# A nanobody against a thioredoxin-like fold protein: edits at the three binding loops

The target is a thioredoxin-like fold domain-containing protein from a Chloroflexota bacterium.

Target sequence: MPLLRDADRQGLRQQLEKLTTPVKLVFFTQALDCEYCGLTKQVLEEITSLTDKVQLQEYNFQVDKQAVFDYKIARVPAIAVVRMESPKLLITGSEKPVERDYGIRYYGVPAGFEFAALISDIMDVSSGDSGLSAQTKSILKQLQEPLHLQVFSTPT

Starting nanobody, the binder, with both chains numbered sequentially as shown: QVQLQESGGGLVQPGGSLRLSCAASGFTVSKTNMRWYRQAPGEEREFVAFIAGYFDITNYADSVKGRFTISRDNGKNTLYLQMNSLKPEDTAVYFCVARLGPGVDSWGQGTQVTVSS

Predicted structure:
């Protein structure tokens, strides 16, 4: 059962070919009490199947408490969109992976306008942020509310 | 200019079927989170069905699961609700709703469905 229609997959592949710097989707999930975690993972895997410049890192919200704290995750399913920069050599002589985190968070299944926004955010993050759209900033405002994707609950 | 126009409502006997249509313009139905709501006289609006933009992910109110099917026709930019095994409690005005952005919903004018007991 493909989630994306063939025309949308082809259009998305063409957009994602323009990525320059890799982007990581940091996905938080759990096995119990998360009705839509499975669907969210499928959406993210659709994106990563179309390019090697978008990576998926999965954490368990109940087990991976350090990651939950470090990325400031409030609930699941959650997605953080981060830019993967070149590793830095530290004064200690060790190398550390470098992520640039602009604060972009999605909660719930990113469908409809949230899906279009997620793709736009991936493109903006890859390009280095000088082009982050007013649309992206507006969505960050909205994502500080419980977005459980009102799509799966009765509006109240 | 966004427009939603429902049609296909009417009077039907219990156990009967209807198909509601929602013709849309000014946006693409297949890329938009679309919903059906209903409202019976003197009651609050009630969620009925949902279909995700970009994906074939659907969800239904418990009261209609197994009887109603939400779908769309990309070529006609139209949302549908197939209603089977209709009951008197399904009597309501049915609304097509498009979520176009954060806090931005567009509603149709509604179509009446009456199931005579």
């Amino acid at each position: 059962m493909p989630l994306l229609r063939d025309a949308d997959r082809q259009g998305l592949r063409q957009q994602l070919e323009k990525l320059t710097t890799p982007v990581k989707l940091v996905f938080f999930t759990q096995a119990l009490d998360c009705e839509y975690c499975g669907l969210t993972k499928q959406v993210l895997e659709e994106i990563t199947s179309l390019t090697d410049k978008v990576q998926l890192q999965e954490y368990n919200f109940q087990v991976d408490k350090q990651a939950v704290f470090d990325y400031k995750i409030a609930r699941v399913p959650a997605i953080a969109v981060v830019r993967m920069e070149s590793p830095k050599l530290l004064i200690t002589g060790s190398e550390k992976p470098v992520e640039r985190d602009y604060g972009i968070r999605y909660y719930g299944v990113p469908a409809g306008f949230e899906f279009a926004a997620l793709i736009s955010d991936i493109m903006d993050v890859s390009s280095g942020d000088s082009g982050l759209s007013a649309q992206t900033k507006s969505i960050l405002k909205q994502l500080q509310e419980p977005l459980h994707l009102q799509v799966f609950s009765t509006p109240t | 200019q966004v427009q939603l126009q429902e049609s296909g409502g009417g009077l039907v006997q219990p156990g009967g079927s209807l198909r509601l249509s929602c013709a849309a313009s000014g946006f693409t139905v297949s890329k938009t989170n679309m919903r059906w709501y209903r409202q019976a006289p003197g009651e609050e609006r009630e969620f009925v069905a949902f279909i995700a933009g970009y994906f074939d992910i659907t969800n239904y109110a418990d009261s209609v699961k197994g009887r109603f099917t939400i779908s769309r026709d990309n070529g006609k930019n139209t949302l549908y609700l197939q209603m089977n095994s209709l009951k008197p409690e399904d009597t309501a005005v049915y609304f097509c709703v498009a979520r176009l952005g954060p806090g931005v919903d567009s509603w149709g004018q509604g179509t009446q469905v009456t199931v005579s007991s």

Every structure and every outcome below was computed, with predicted complexes judged at their binding interface; nothing was measured.

## The second loop

Round 1 changed tyrosine 54 to aspartate in the binder's second loop. In the presence of this edit, predicted binding to the target appeared diminished, and the starting design remained the template. Neither version gave a pose reliable enough to read contacts from, so the drop cannot be traced to a particular target residue. One tentative inference is that losing a large aromatic ring for a small, negatively charged group removed useful packing surface.

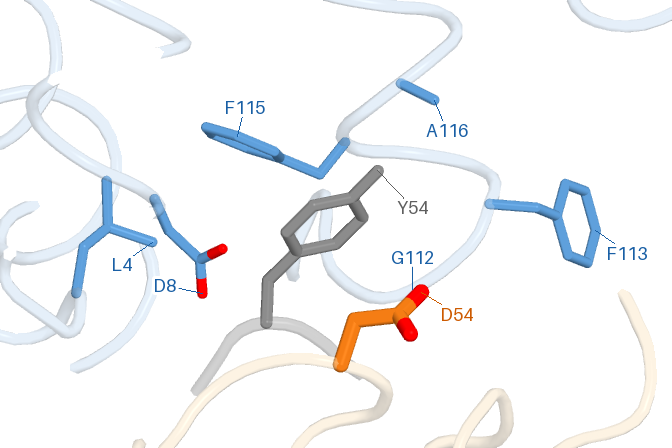
Tyrosine 54 to aspartate, with the old side chain in gray, the new one in orange and target residues, including Leu4, Asp8 and Phe115, in blue. The close-ups each come from a single predicted structure, whose polar contacts are dashed; the text counts only contacts that most of the models share.

Round 2 changed phenylalanine 50, at the start of the same loop, to methionine. Per the model, the edit probably impaired recognition of the target, and the template was again kept. With no dependable placement of the binder before or after, the role of Phe50 at the interface is unknown. The swap exchanged a rigid aromatic ring for a flexible chain that is also hydrophobic, but the structures do not show why that mattered.

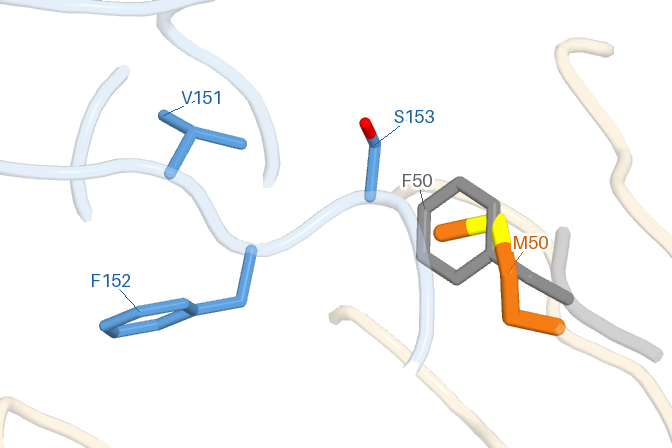
Phenylalanine 50 to methionine, with target residues Val151, Phe152 and Ser153.

Round 3 combined three edits in the second loop: phenylalanine 50 to tyrosine, tyrosine 54 to lysine and phenylalanine 55 to leucine. Here the set lowered predicted binding, and the template did not change. The contacts were once more too uncertain to interpret. Two of the three edits removed an aromatic ring, which may have cost packing surface, but the round cannot say which edit was responsible.

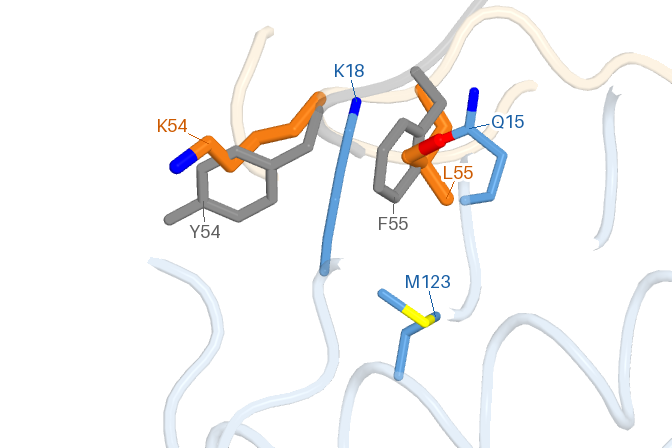
Phenylalanine 55 to leucine and tyrosine 54 to lysine, with the old binder laid onto the new pose and target residues Gln15, Lys18 and Met123.

Round 4 changed tyrosine 54 to tryptophan and, in the third loop, glycine 103 to methionine. Applied to this binder, the pair was predicted to be strongly beneficial for binding the target, and it became the new template. A confident pose now emerged. Trp54 packed against the target's Leu4, Asp8, Gly112 and Phe115, and its side chain hydrogen-bonded to the backbone of Gly112. Met103 made no steady contact with the target. The broad, partly polar ring of tryptophan plausibly suits a site offering both hydrophobic surface and exposed backbone, although the two edits were not tested apart.

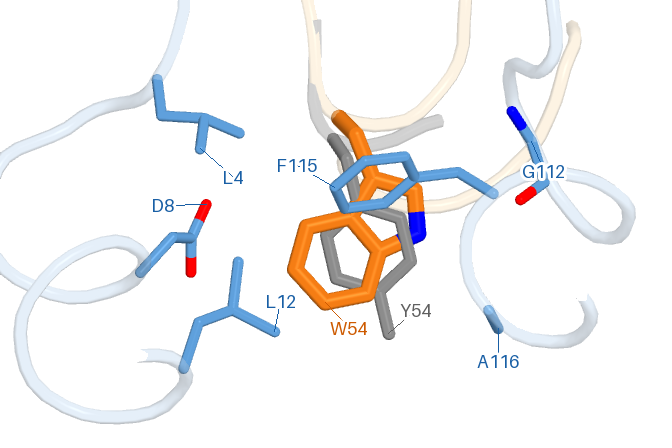
Tyrosine 54 to tryptophan, with target residues Leu4, Asp8, Leu12, Gly112, Phe115 and Ala116.

## The first and third loops

Round 5 changed serine 30, in the first loop, to tryptophan. In the presence of this edit alone, predicted binding appeared greatly diminished, so the round 4 design stayed as the template. There, Ser30 had hydrogen-bonded to the target's Arg5. With Trp30 the confident pose was lost, leaving no new contacts to read. A likely contributor is the replacement of a small polar group, already bonded to Arg5, by a bulky ring the surrounding loop did not accommodate.

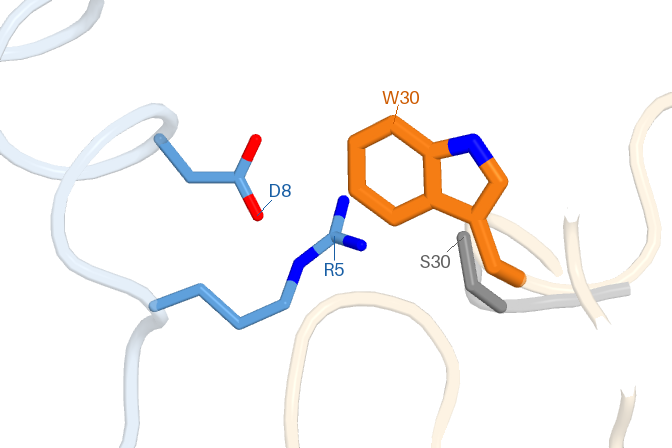
Serine 30 to tryptophan, with target residues Arg5 and Asp8.

Round 6 changed glycine 101, in the third loop, to arginine. Per the model, this edit probably impaired recognition of the target severely, and the template was retained. Gly101 had only grazed the target's Phe113, and the arginine version had no reliable pose. Since glycine has no side chain, the inference is that a long, charged one was hard to fit so close to the target.

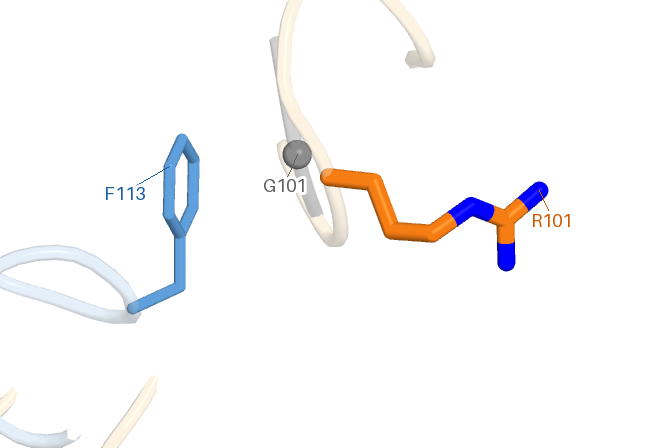
Glycine 101 to arginine, with target residue Phe113.

Round 7 made three edits: serine 30 to tryptophan, arginine 99 to aspartate and glycine 101 to alanine. Here the combination lowered predicted binding by a wide margin, and the template held. In the template, Arg99 packed against the target's Phe113, while Ser30 bonded to Arg5 and Gly101 lay lightly against Phe113. None of these contacts could be confirmed afterwards. Aspartate is too short to cover Phe113 as arginine did, which may have contributed, but the serine edit had already been very costly on its own.

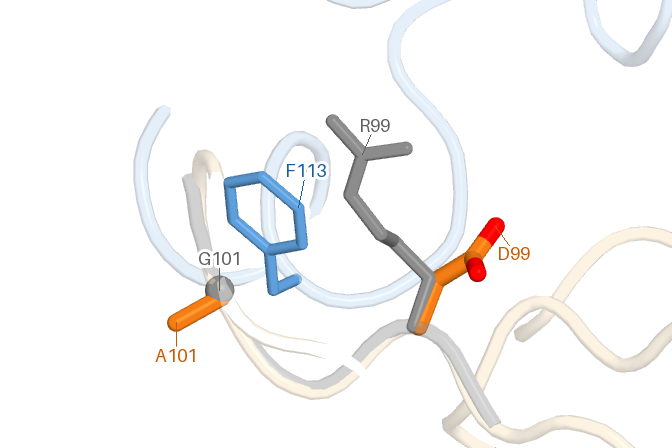
Arginine 99 to aspartate and glycine 101 to alanine, with the variant laid onto the earlier design's pose beside target residue Phe113.

Round 8 rebuilt a stretch of the first loop: serine 30 to tryptophan, lysine 31 to tyrosine and threonine 32 to valine. Applied to this binder, the three together were predicted to be beneficial for binding the target, and they were carried forward as the new template. Trp30 now packed on Arg5 in place of serine's hydrogen bond. Lys31 had made only glancing contact with Asp8, Gly112 and Phe113, whereas Tyr31 hydrogen-bonded to both Arg5 and Asp8 and packed on Asp8. Val32 kept the slight touch on Gly112 that threonine had made. Tyrosine, aromatic yet able to hydrogen-bond, plausibly suits this charged patch. Because Trp30 alone had fared so badly, its value seems to depend on its new neighbors, though which of them matters was not tested.

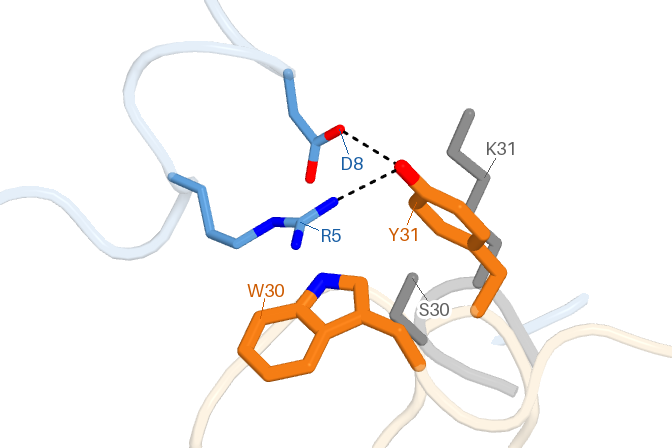
Lysine 31 to tyrosine and serine 30 to tryptophan, with target residues Arg5 and Asp8.

## Position 55 in the second loop

Round 9 changed phenylalanine 55 to tryptophan. In the presence of this edit, predicted binding to the target appeared enhanced, and the edit joined the template. Phe55 had already packed against the target's Leu3, Leu4, Val43, Ala111 and Phe115. Trp55 kept all of these, added packing on Pro2 and Glu46, and formed a side-chain hydrogen bond to the backbone of Pro110. As the only edit in the round, it can take the credit: a larger aromatic ring with a polar group appears to use this largely hydrophobic site more fully.

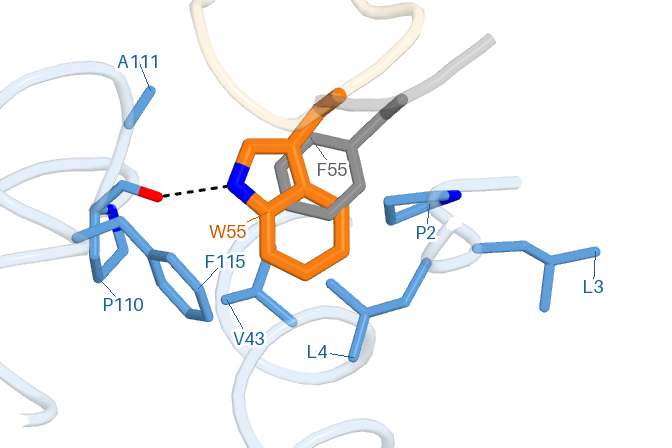
Phenylalanine 55 to tryptophan, with target residues Pro2, Leu3, Leu4, Val43, Pro110, Ala111 and Phe115.

## Around Ala111, Gly112 and Phe113

Round 10 changed valine 32 to tyrosine and asparagine 33 to lysine in the first loop, and leucine 100 to proline in the third. Per the model, the trio probably impaired recognition of the target badly, so the round 9 design remained the template. Its Asn33 packed on the target's Ala111 and used its side chain to hydrogen-bond to the backbone of Gly112. Val32 and Leu100 made only slight contacts, with Gly112 and Phe113 respectively. The confident pose disappeared with the edits. Replacing compact, neutral asparagine with long, charged lysine may have disrupted a close fit, but the three effects cannot be separated.

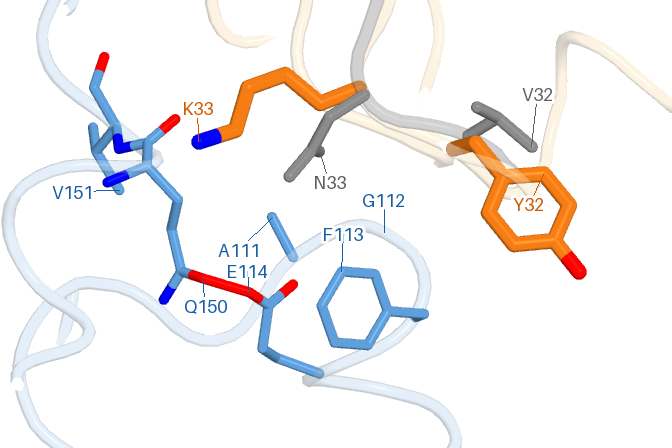
Asparagine 33 to lysine and valine 32 to tyrosine, with the variant laid onto the earlier design's pose and target residues including Ala111, Gly112 and Phe113.

Round 11 changed leucine 100 to isoleucine. Here the edit kept predicted binding about steady, and the template was left unchanged. Both side chains just brushed the target's Phe113. They are equal in size and similarly hydrophobic, which fits the lack of any clear effect.

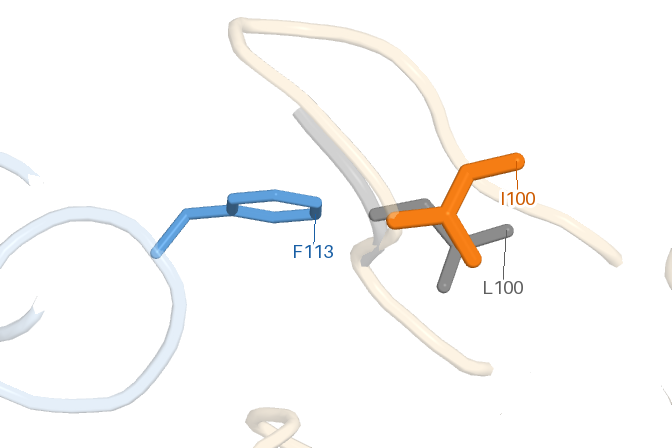
Leucine 100 to isoleucine, with target residue Phe113.

Round 12 changed arginine 35 to threonine, glycine 101 to tryptophan and proline 102 to phenylalanine. Applied to this binder, the set was predicted to be detrimental to binding the target, and the template stood. Yet contacts in the third loop increased: Trp101 packed on the target's Phe113 and Ile139, and Phe102 packed on Phe113 and Gln142, where Pro102 had packed on Phe113 alone. Position 35 had no steady contact either way. The binder also shifted on the target. The contacts listed do not explain the decline, which shows that added aromatic packing is not a gain in itself.

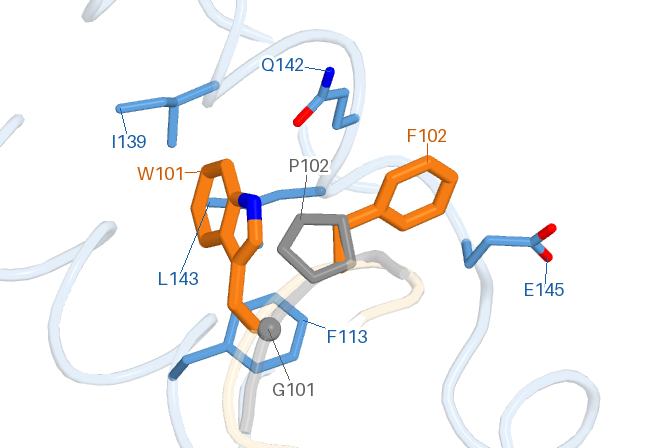
Proline 102 to phenylalanine and glycine 101 to tryptophan, with target residues Phe113, Ile139, Gln142, Leu143 and Glu145.

## Position 57 and its partners

Round 13 changed isoleucine 57, late in the second loop, to valine and arginine 99 to leucine. In the presence of both edits, predicted binding appeared greatly diminished, and the template was kept. Ile57 had packed on the target's Pro2 and Leu39; Val57 held only Leu39. Leu99 merely skimmed Phe113, where Arg99 had packed. The pose shifted, and Trp55 lost its packing on Pro2 and Glu46. Asn33 gained hydrogen bonds to the backbone of Ala111 and to Glu114, evidently without compensating. Valine's smaller side chain may have left Pro2 uncovered, though the arginine edit could be equally to blame.

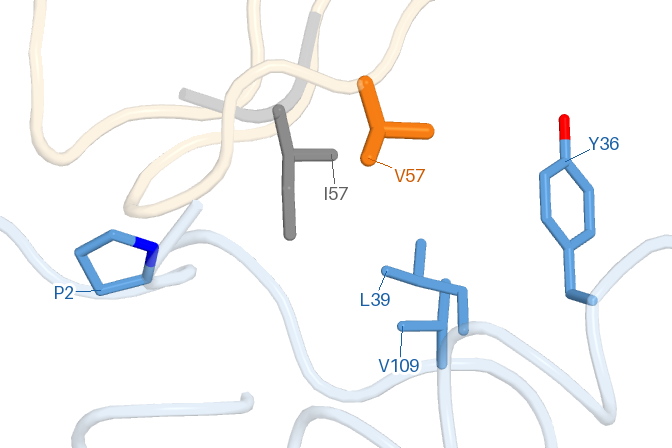
Isoleucine 57 to valine, with target residues Pro2, Tyr36, Leu39 and Val109.

Round 14 changed tyrosine 31 to serine, glycine 53 to tyrosine and tryptophan 54 to phenylalanine. Per the model, these edits together probably impaired recognition of the target severely, and the template was not replaced. In it, Tyr31 bonded to Arg5 and Asp8, Gly53 made a backbone-to-backbone hydrogen bond with Gly112, and Trp54 packed on Asp8, Gly112 and Phe115 while bonding to the backbone of Gly112. No confident pose survived. Phenylalanine cannot supply the side-chain hydrogen bond that tryptophan made, a plausible part of the loss, but no single edit can be blamed.

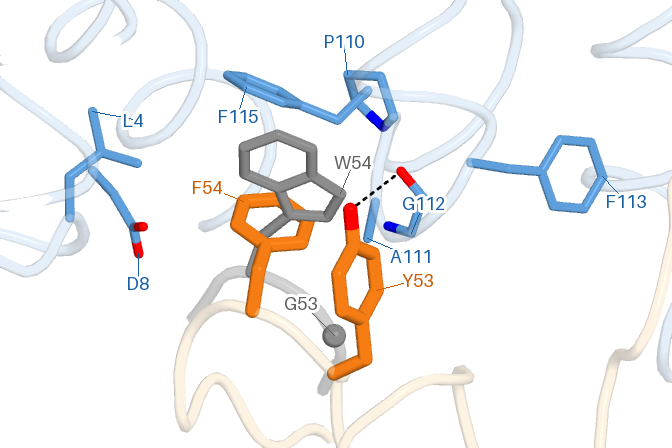
Tryptophan 54 to phenylalanine and glycine 53 to tyrosine, with target residues including Asp8, Ala111, Gly112 and Phe115.

Round 15 changed arginine 35 to glycine, isoleucine 57 to leucine and glycine 101 to lysine. Here the three edits lowered predicted binding by a large margin, and the template again stayed in place. Leu57 kept its packing on Leu39 but lost Pro2, Lys101 touched Phe113 as faintly as glycine had, and position 35 remained without steady contact. The pose shifted as well. Leucine matches isoleucine in size but branches differently, so shape may matter at position 57; the added charge at 101 is another possible cause.

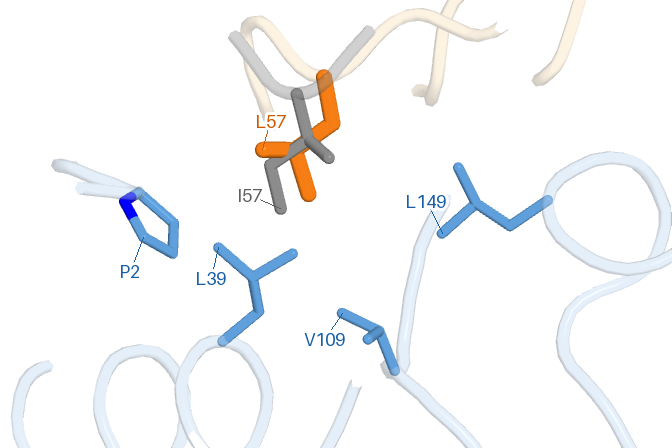
Isoleucine 57 to leucine, with target residues Pro2, Leu39, Val109 and Leu149.

## The best design and what this target wants

The best design was the one from round 9, predicted to bind far better than the starting nanobody. It carries Trp30, Tyr31, Val32, Trp54, Trp55 and Met103.

Best design: QVQLQESGGGLVQPGGSLRLSCAASGFTVWYVNMRWYRQAPGEEREFVAFIAGWWDITNYADSVKGRFTISRDNGKNTLYLQMNSLKPEDTAVYFCVARLGPMVDSWGQGTQVTVSS

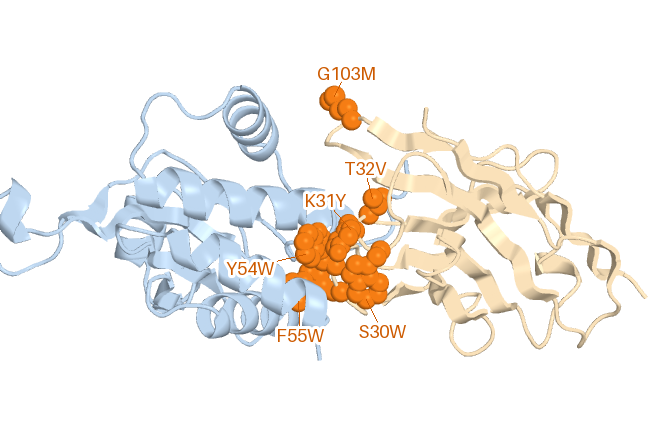
The whole complex, with the target in pale blue, the binder in pale orange and the side chains that differ from the start as orange spheres.

The predictions favor a binder whose second loop carries the center of the interface. Position 55 wants a large aromatic side chain with some polarity: tryptophan improved on phenylalanine by itself, covering the target's Pro2, Leu3, Leu4, Val43 and Phe115 and bonding to the backbone of Pro110. Tryptophan is also favored at 54, beside Asp8, Gly112 and Phe115, though it arrived together with Met103. Isoleucine is the safest choice at 57, where it reaches Pro2 and Leu39; valine and leucine both did poorly, but always in company.

In the first loop, Tyr31 suits the charged pair Arg5 and Asp8, and Asn33 suits Ala111 and the backbone of Gly112. Trp30 is favored only alongside Tyr31 and Val32.

In the third loop, Arg99 and Pro102 both pack on Phe113, and glycine is preferred at 101, where arginine alone was very harmful. Position 100 accepts leucine or isoleucine.

The predictions advise against aspartate at 54, against methionine at 50, and against bulk or charge at 101. They also caution against judging an edit by its contact count, or a residue apart from its neighbors.